The target is the molybdopterin synthase sulfur carrier subunit from Chloroflexota.

Target sequence (residues cited without a prefix): MEAMSLNVRFFALYRERAGVSDESYTVPGDITVSSLVDIIRVRHPNLAPPEVSIVVAVNGDYASAEMKLLNGDDIALIPPVSGGLN

Starting antibody Fv (heavy chain H:, light chain L:, each numbered sequentially): VH: EVQLVESGGGLVQPGRSLRLSCTASGFTFSDYAMSWVRQAPGKGLEWVAEIEIEELDFHTEYAESVKGRFTISRDDSKSIVYLQMNSLRTEDTALYYCTRNRDGDPSSPQEYHSAMEVWGKGTTVTVSS VL: DIQMTQSPSSVSASVGDRVTITCRASQSGFSVFNWYQQKPGKAPKLLIYAHDKLQSGVPSRFSGSGSGTDFTLTISSLQPEDFASYFCQQDYGGIYTFGGGTKVEME

The predicted pose of the binder on its target:
Amino acid sequence: MEAMSLNVRFFALYRERAGVSDESYTVPGDITVSSLVDIIRVRHPNLAPPEVSIVVAVNGDYASAEMKLLNGDDIALIPPVSGGLN
Amino acid sequence: EVQLVESGGGLVQPGRSLRLSCTASGFTFSDYAMSWVRQAPGKGLEWVAEIEIEELDFHTEYAESVKGRFTISRDDSKSIVYLQMNSLRTEDTALYYCTRNRDGDPSSPQEYHSAMEVWGKGTTVTVSS
Amino acid sequence: DIQMTQSPSSVSASVGDRVTITCRASQSGFSVFNWYQQKPGKAPKLLIYAHDKLQSGVPSRFSGSGSGTDFTLTISSLQPEDFASYFCQQDYGGIYTFGGGTKVEME
């Protein structure tokens, strides 16, 4: 399984906490959304509290945790809004 | 009753500064993100800036047209949101509305987005030589 | 920059007519659409949020629909109080952009 490179976009609060707007990740070619989020949290330990689910959009649509990512996918972390932090 | 009351508008020359205030009442101010939206005479709506709650680090966002010149801030102890407008231009002439964002629902992905749910009556800013 | 194309810019209609207003975003990707009503001399009022969700207190003759970059507000049977201007708004990752507006006028 060849590795692939994914670009992750950070918006609003996540951009502020990550300190970058975009970031490249070299990952296994069979990675899921949930596994990518785990990698992102390791790199950015202050991105969100552990109890907060990080919402991911892939190619403009909300993605499930089990969705497998493909090379070239457009990945965005959807920032929380007031009332969304339970 | 939920109310938003804007003040601080007026006539100023280009290059000068103004500070707008919005006093909120009738709700728990610290629970809501707040925005400024402006409307030039006879024109449509333009979002200006947003400030989030303390739990979201008071995060701010700005429209590109005002970034670097305008600063949104809030004082939760007084239930006031501010817009500091520096280096004013004739293009900033508008009626400025204070808005309260809609509260999110963490159980629904569609509720991670917001809208301007409550609006004040606005305060007029005129930038003219 | 995100551009919103809202059409038509105006429509003349009679009470009882079905009115459809459309918005198209220039940029694909994750975004959420809201709709607002504004009567002359008044502040805007939220009608529809998150594409198709009706704000509390808004009559059910208002509905929102669409997907991708194309979204529609429908008034199923126009009432006298519905003559107003309507604005769509895109929320793209916390950056808001309004459409240019549609004035609904009495024929």
């Amino acid at each position: 399984m060849e590795a692939m490179s994914l670009n992750v976009r950070f918006f609003a609060l996540y951009r502020e906490r990550a300190g970058v707007s975009d970031e490249s990740y070299t990952v296994p070619g069979d990675i899921t959304v949930s596994s990518l989020v785990d990698i992102i949290r390791v790199r950015h330990p202050n991105l969100a509290p552990p109890e907060v689910s990080i919402v991911v959009a892939v190619n403009g649509d909300y993605a499930s945790a089990e969705m497998k990512l493909l090379n070239g996918d457009d990945i965005a972390l959807i920032p929380p809004v007031s009332g969304g932090l339970n | 009753e939920v109310q938003l009351v804007e003040s601080g508008g007026g006539l100023v020359q280009p290059g000068r500064s103004l500070r707008l205030s919005c006093t909120a009442s009738g709700f728990t101010f610290s629970d809501y993100a707040m925005s400024w939206v402006r409307q030039a005479p006879g024109k449509g709506l333009e979002w200006v800036a947003e400030i989030e709650i303390e739990e979201l680090d008071f995060h701010t966002e700005y429209a590109e047209s005002v970034k670097g010149r305008f600063t949104i801030s809030r004082d939760d102890s007084k239930s006031i949101v501010y817009l500091q407008m520096n280096s004013l231009r004739t293009e900033d002439t508008a009626l400025y509305y204070c808005t309260r964002n809609r509260d999110g629902d963490p159980s629904s992905p569609q509720e991670y987005h917001s809208a301007m749910e409550v609006w004040g009556k606005g305060t007029t800013v005129t930038v003219s030589s | 920059d995100i551009q919103m194309t809202q059409s038509p810019s105006s429509v003349s209609a009679s009470v009882g007519d079905r009115v459809t207003i459309t918005c198209r975003a220039s940029q694909s990707g994750f975004s959420v659409f809201n709709w607002y009503q504004q009567k002359p001399g008044k502040a805007p009022k939220l009608l529809i949020y998150a594409h198709d969700k009706l704000q509390s207190g808004v009559p059910s003759r208002f509905s929102g629909s669409g997907s991708g970059t194309d979204f529609t507000l429908t008034i199923s049977s126009l009432q006298p109080e519905d003559f107003a201007s309507y604005f769509c708004q895109q929320d793209y990752g916390g950056i808001y952009t309004f459409g240019g507006g549609t004035k609904v006028e009495m024929e």

All structures and binding effects described here are model predictions, not experimental findings.

## Round 1: H:A33->H, H:D103->L, L:G29->N

H:A33 grazes S82, H:D103 hydrogen-bonds to the G83 backbone, and L:G29 grazes G60. Swapped into the starting design, the three mutations are predicted to impair binding, so the start remains the incumbent. The model cannot place this variant reliably, and no single mutation can be blamed.

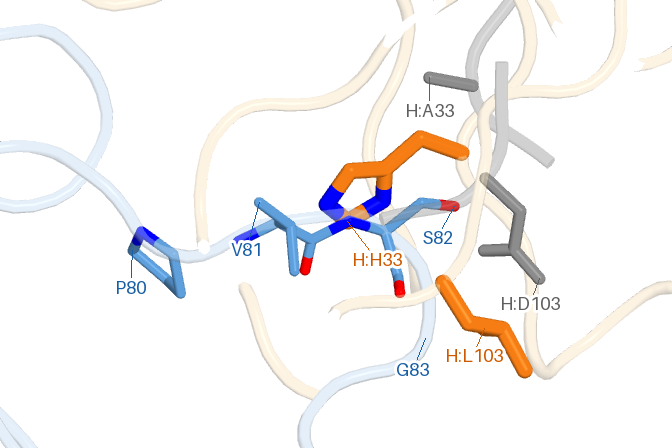
H:D103->L and H:A33->H near S82 and G83, with old side chains in gray, new ones in orange and target residues in blue. Each close-up shows one of several predicted models, with close polar atoms joined by dashes; some don't hold up in repeat predictions, and the text doesn't count them.

## Round 2: H:Y112->F

H:Y112, in CDR-H3, rests against V55. Once phenylalanine is introduced, predicted binding is neither tighter nor weaker, and the incumbent stays. The ring keeps V55 and also meets P80, suggesting that the hydroxyl matters little on this nonpolar patch.

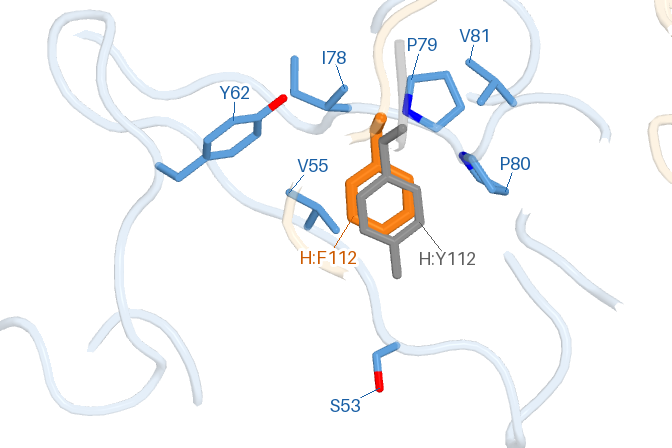
H:Y112->F with V55 and P80.

## Round 3: H:Q110->K

H:Q110, also in CDR-H3, makes only glancing contact with Y62. Scoring the lysine variant suggests better binding in the model, and it becomes the incumbent. Lysine hardly engages Y62 either, and H:D103 loses its hydrogen bond to G83, so the contacts do not explain the gain.

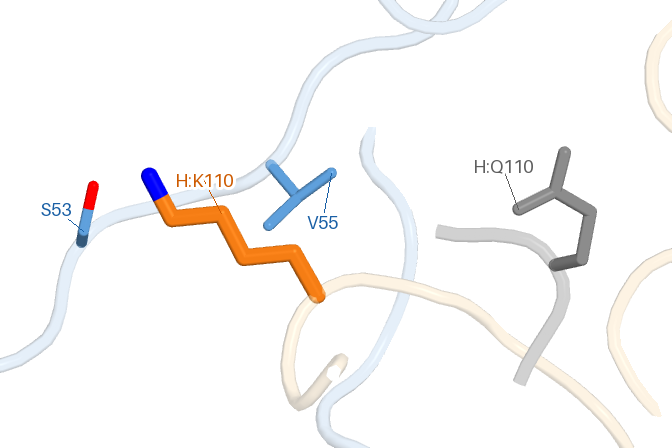
H:Q110->K near S53 and V55, with the old binder laid onto the new pose.

## Round 4: H:K110->P

Proline replaces the lysine that skims Y62. In simulations of the complex, this variant binds about as favorably as the incumbent, so lysine stays. Proline packs against Y62, I78 and V81, while a backbone hydrogen bond with S82 is lost at H:G104 and gained at H:A33. The extra packing may be offset by this rearrangement.

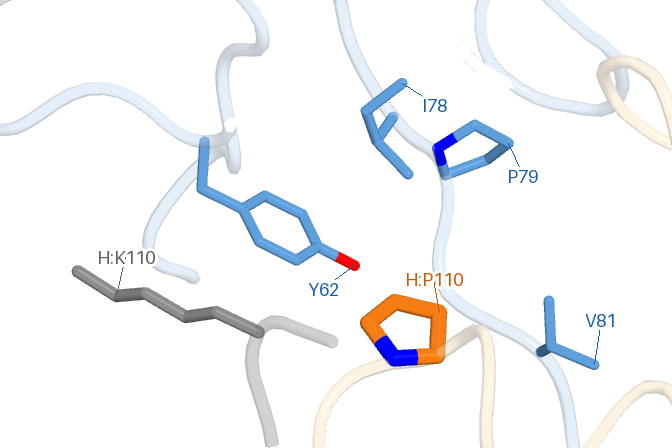
H:K110->P near Y62, I78 and V81, with the old binder superposed on the new pose.

## Round 5: H:G104->A, L:Y92->F

H:G104 shares a backbone hydrogen bond with S82, while L:Y92 in CDR-L3 hydrogen-bonds to R9 and leans on F11. The pair may leave the binder about as potent as the incumbent in predicted binding, and is not kept. Alanine preserves the backbone bond, and phenylalanine retains F11 but loses the bond to R9. That bond looks dispensable, unless the alanine compensates.

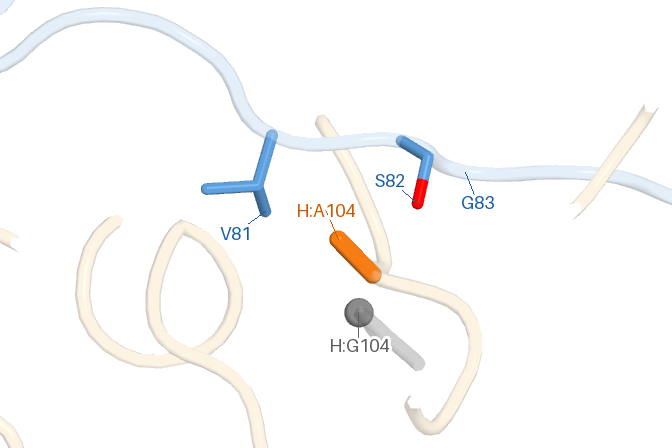
H:G104->A beside V81, S82 and G83.

## Round 6: L:G93->D

L:G93, in CDR-L3, scarcely reaches F11 and A12. Swapped into the incumbent, aspartate boosts predicted binding and is carried forward. It packs against F11, hydrogen-bonds to the A12 backbone and forms a salt bridge with R15. The gain probably comes from placing a side chain against a surface that glycine leaves unused.

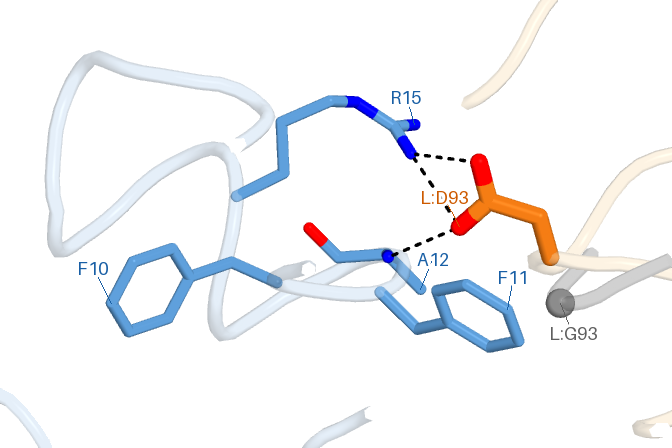
L:G93->D with F11, A12 and R15.

## Round 7: H:G104->S

H:G104 holds S82 backbone to backbone. With serine introduced, modelled binding is essentially unchanged, and glycine stays. Serine keeps that bond and adds one to the G84 backbone, but hydrogen bonds from H:D103 to S82 and H:H113 to Y62 disappear, perhaps cancelling the benefit.

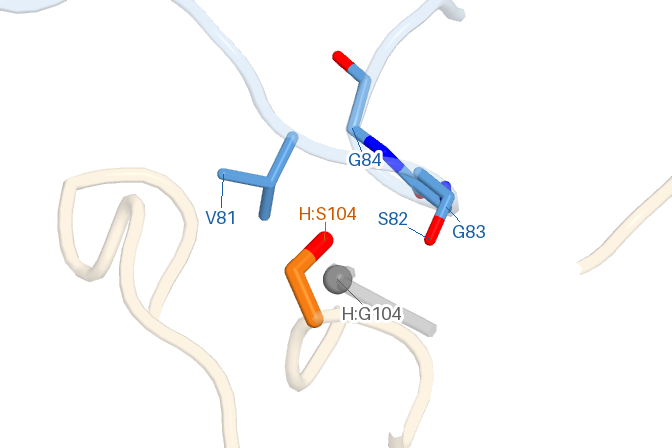
H:G104->S beside S82, G83 and G84.

## Round 8: H:D57->Y, H:Y112->L

H:D57, in CDR-H2, contacts L13 and forms a salt bridge with R17, while H:Y112 covers V55, P79 and P80. Scoring the pair predicts far poorer binding, and both are dropped. No dependable pose emerges. Losing the charge opposite R17 and losing the aromatic ring are both plausible causes, which this round cannot separate.

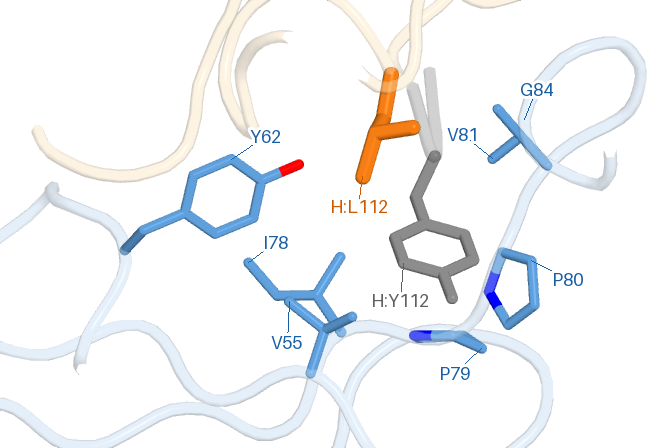
H:Y112->L with V55, P79 and P80.

## Round 9: L:D93->F

L:D93 engages F11, the A12 backbone and R15. In simulations, the phenylalanine variant binds about as favorably as the incumbent, which keeps aspartate. The ring gives up the polar bonds and lies against F11, I78 and P79. Nonpolar packing apparently substitutes for charge pairing here.

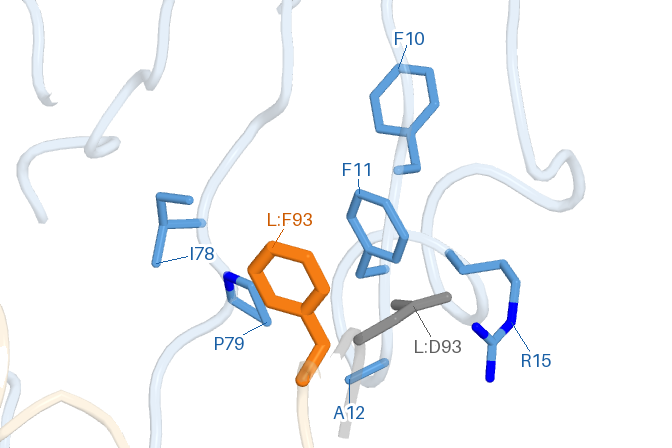
L:D93->F with F11, R15, I78 and P79.

## Round 10: H:L56->Y

H:L56, in CDR-H2, nestles among L13, P80, V81 and L85. Tyrosine is expected to render the binder less potent than the incumbent, so leucine stays. The ring keeps the first three contacts and trades L85 for S82, while H:E52 loses V81 and H:D103 loses its bond to S82. The larger, more polar side chain probably fits this hydrophobic site less well.

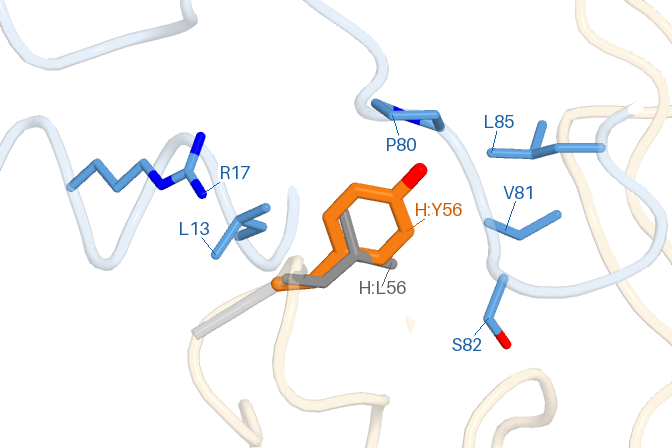
H:L56->Y among L13, P80, V81, S82 and L85.

## Round 11: H:D57->N, H:E111->Y, L:F30->L

H:D57 touches L13 and pairs with R17, and H:E111 brushes V81. L:F30, in CDR-L1, spans R9, F11, A57, G60, D74 and A76. Swapped into the incumbent, these mutations severely impair predicted binding and are discarded. The pose is too uncertain to read. As in round 8, the acid facing R17 is removed, but shrinking L:F30 or enlarging H:E111 could matter as much.

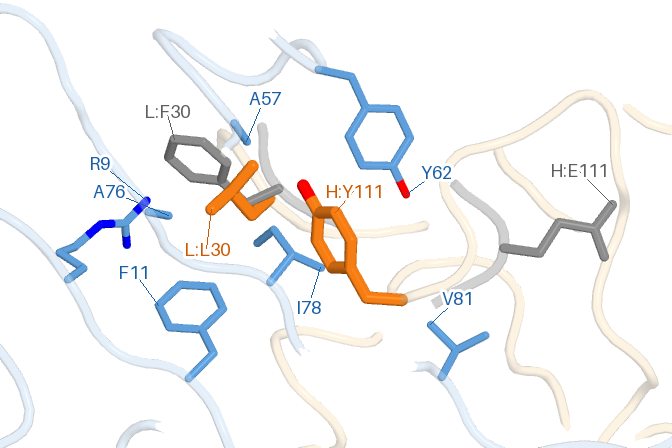
L:F30->L and H:E111->Y with R9, F11, A57 and V81.

## Round 12: H:I53->D, H:S107->A, H:K110->P

H:I53, in CDR-H2, rests on S82, H:S107 has no lasting target contact, and H:K110 skims Y62. Once all three mutations are introduced, the design is predicted to bind more tightly and becomes the incumbent.

The pose shifts. H:D53 adds a hydrogen bond from its backbone to S82, neighboring H:E52 gains one to S82, and H:P110 packs against Y62, while H:A107 still has no steady partner. A firmer hold on S82 may explain the gain, though no mutation is isolated.

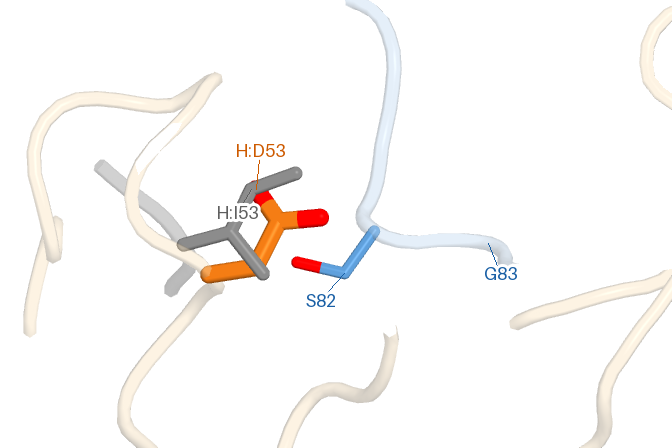
H:I53->D beside S82 and G83.

## Round 13: H:D103->L, H:E111->Q

In CDR-H3, H:D103 now hydrogen-bonds to the G84 backbone, and H:E111 both bonds to and packs against Y62. Scoring the pair suggests better binding in the model, making this the new incumbent. Both new side chains touch the target only lightly, but H:G104 regains its backbone bond with S82, H:P106 meets G84 and H:E55 meets L85. The benefit may be indirect, with the loop settling better without two negative charges.

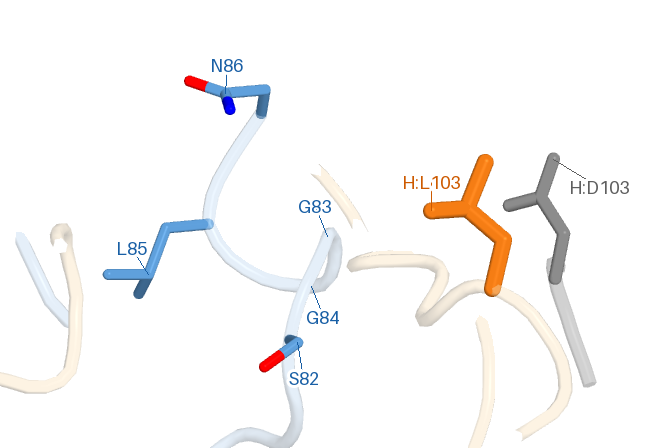
H:D103->L near S82, G83 and G84.

## Round 14: H:A33->R

H:A33, in CDR-H1, lies just within reach of S82. In simulations, the arginine variant binds far less favorably than the incumbent and is dropped. Arginine contacts V81 and bonds to S82 through its backbone, while L:F30 trades Y62 and I78 for R9 and D74. A long, charged side chain probably crowds this spot and disturbs packing farther away.

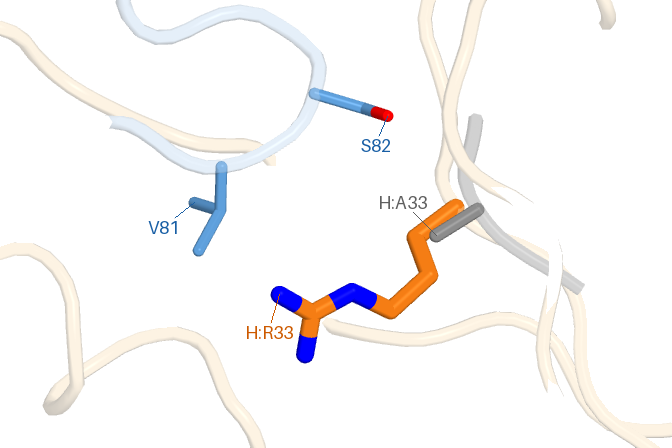
H:A33->R beside V81 and S82.

## Round 15: H:L56->I

H:L56 now sits against L13, P80 and V81. Isoleucine is expected to make the binder less potent, and leucine again stays. The isomer keeps all three partners and adds L85, so the contacts do not account for the loss. Branching closer to the backbone may suit the site less well.

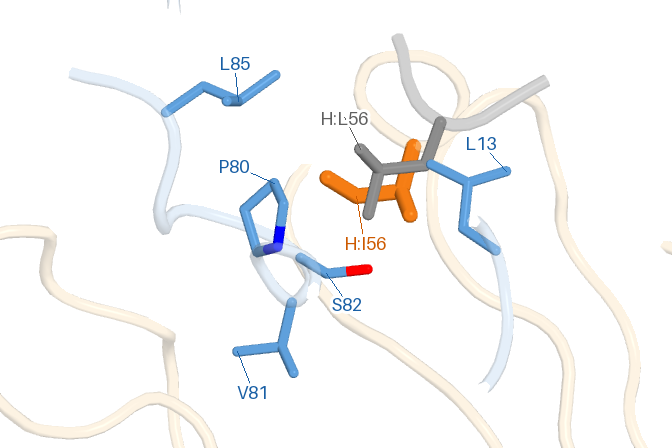
H:L56->I among L13, P80, V81 and L85.

## Round 16: H:E55->D

H:E55, in CDR-H2, leans on L85. Swapped into the incumbent, aspartate does not appreciably alter predicted binding and is not kept. The shorter acid only grazes R17 and L85, suggesting that this packing contributes little.

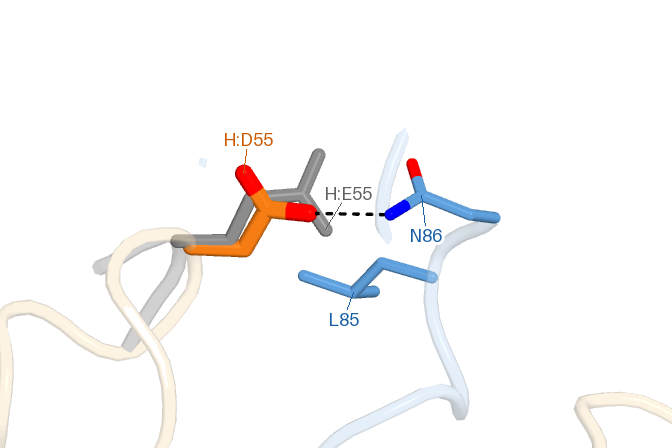
H:E55->D near L85 and N86.

## Round 17: H:A33->H

Histidine, this time alone, replaces the alanine that grazes S82. Once it is introduced, the design becomes a far weaker binder in the model, so alanine stays. Histidine packs against S82 and hydrogen-bonds to it, but H:E52 and H:D53 lose their own bonds to that serine. As with arginine, bulk here seems to cost more than its new contacts return.

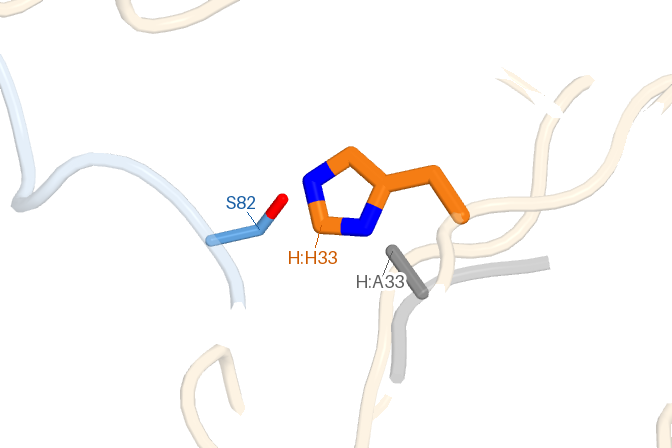
H:A33->H beside S82.

## Round 18: H:D53->I, H:P110->G, L:D93->F

H:D53 hydrogen-bonds to S82 and G83, H:P110 covers V55, Y62, I78, P79 and P80, and L:D93 engages F11, A12 and R15. Scoring the combination predicts poorer binding, and the incumbent stands.

Isoleucine keeps only the packing on S82, glycine exchanges proline's packing for a backbone bond with G84, and phenylalanine again meets F11, I78 and P79. Since L:D93->F is neutral in round 9, the heavy-chain mutations are the likelier cause, although the background differs.

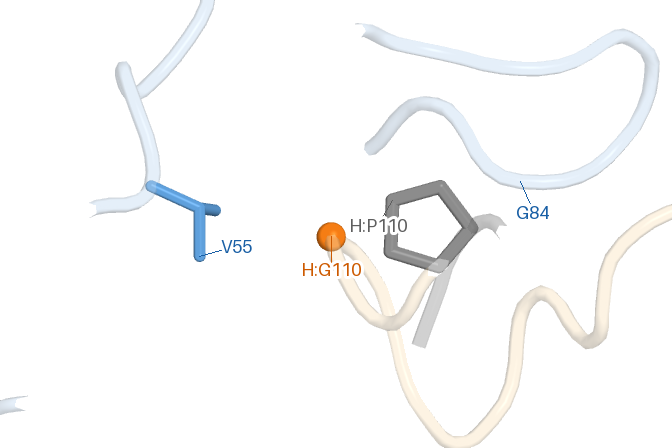
H:P110->G near V55 and G84, with the old binder laid onto the new pose.

## The resulting design

The best design is that of round 13, predicted to bind far better than the start. It carries H:I53->D, H:D103->L, H:S107->A, H:Q110->P, H:E111->Q and L:G93->D.

Sequence: VH: EVQLVESGGGLVQPGRSLRLSCTASGFTFSDYAMSWVRQAPGKGLEWVAEIEDEELDFHTEYAESVKGRFTISRDDSKSIVYLQMNSLRTEDTALYYCTRNRLGDPASPPQYHSAMEVWGKGTTVTVSS VL: DIQMTQSPSSVSASVGDRVTITCRASQSGFSVFNWYQQKPGKAPKLLIYAHDKLQSGVPSRFSGSGSGTDFTLTISSLQPEDFASYFCQQDYDGIYTFGGGTKVEME

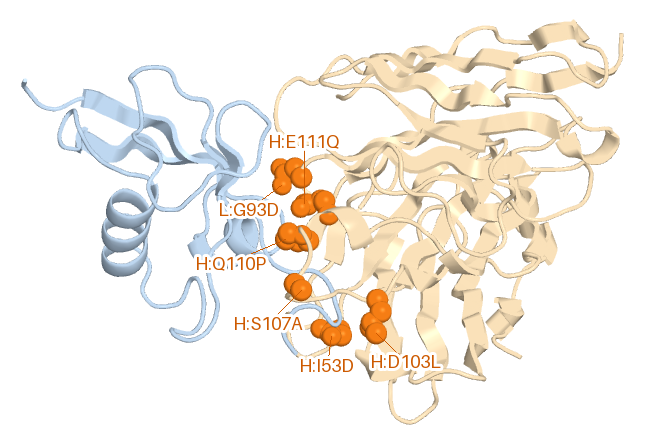
The whole complex, with the target in pale blue, the binder in pale orange and side chains that differ from the start as orange spheres.

## What this target wants

The predictions favor hydrogen bonds to S82 and G83 in the target's tail, supplied by H:E52, H:D53 and the backbones of H:D31 and H:G104. On the nonpolar surfaces, they favor leucine at H:56 against L13, P80 and V81. The best design also sets the rings of H:P110 and L:F30 against Y62 and I78, though proline alone brings no gain, and it has uncharged residues at H:103 and H:111.

The target's helical arginines are met by acids, with H:D57 facing R17 and both H:E61 and L:D93 facing R15, while H:H59 bonds to E16. At L:93, aspartate beats glycine, and phenylalanine serves about as well as aspartate.

The predictions argue against bulky residues at H:33 and against tyrosine or isoleucine at H:56. Replacing H:D57 or L:F30 also looks risky, although that evidence comes only from combined mutations.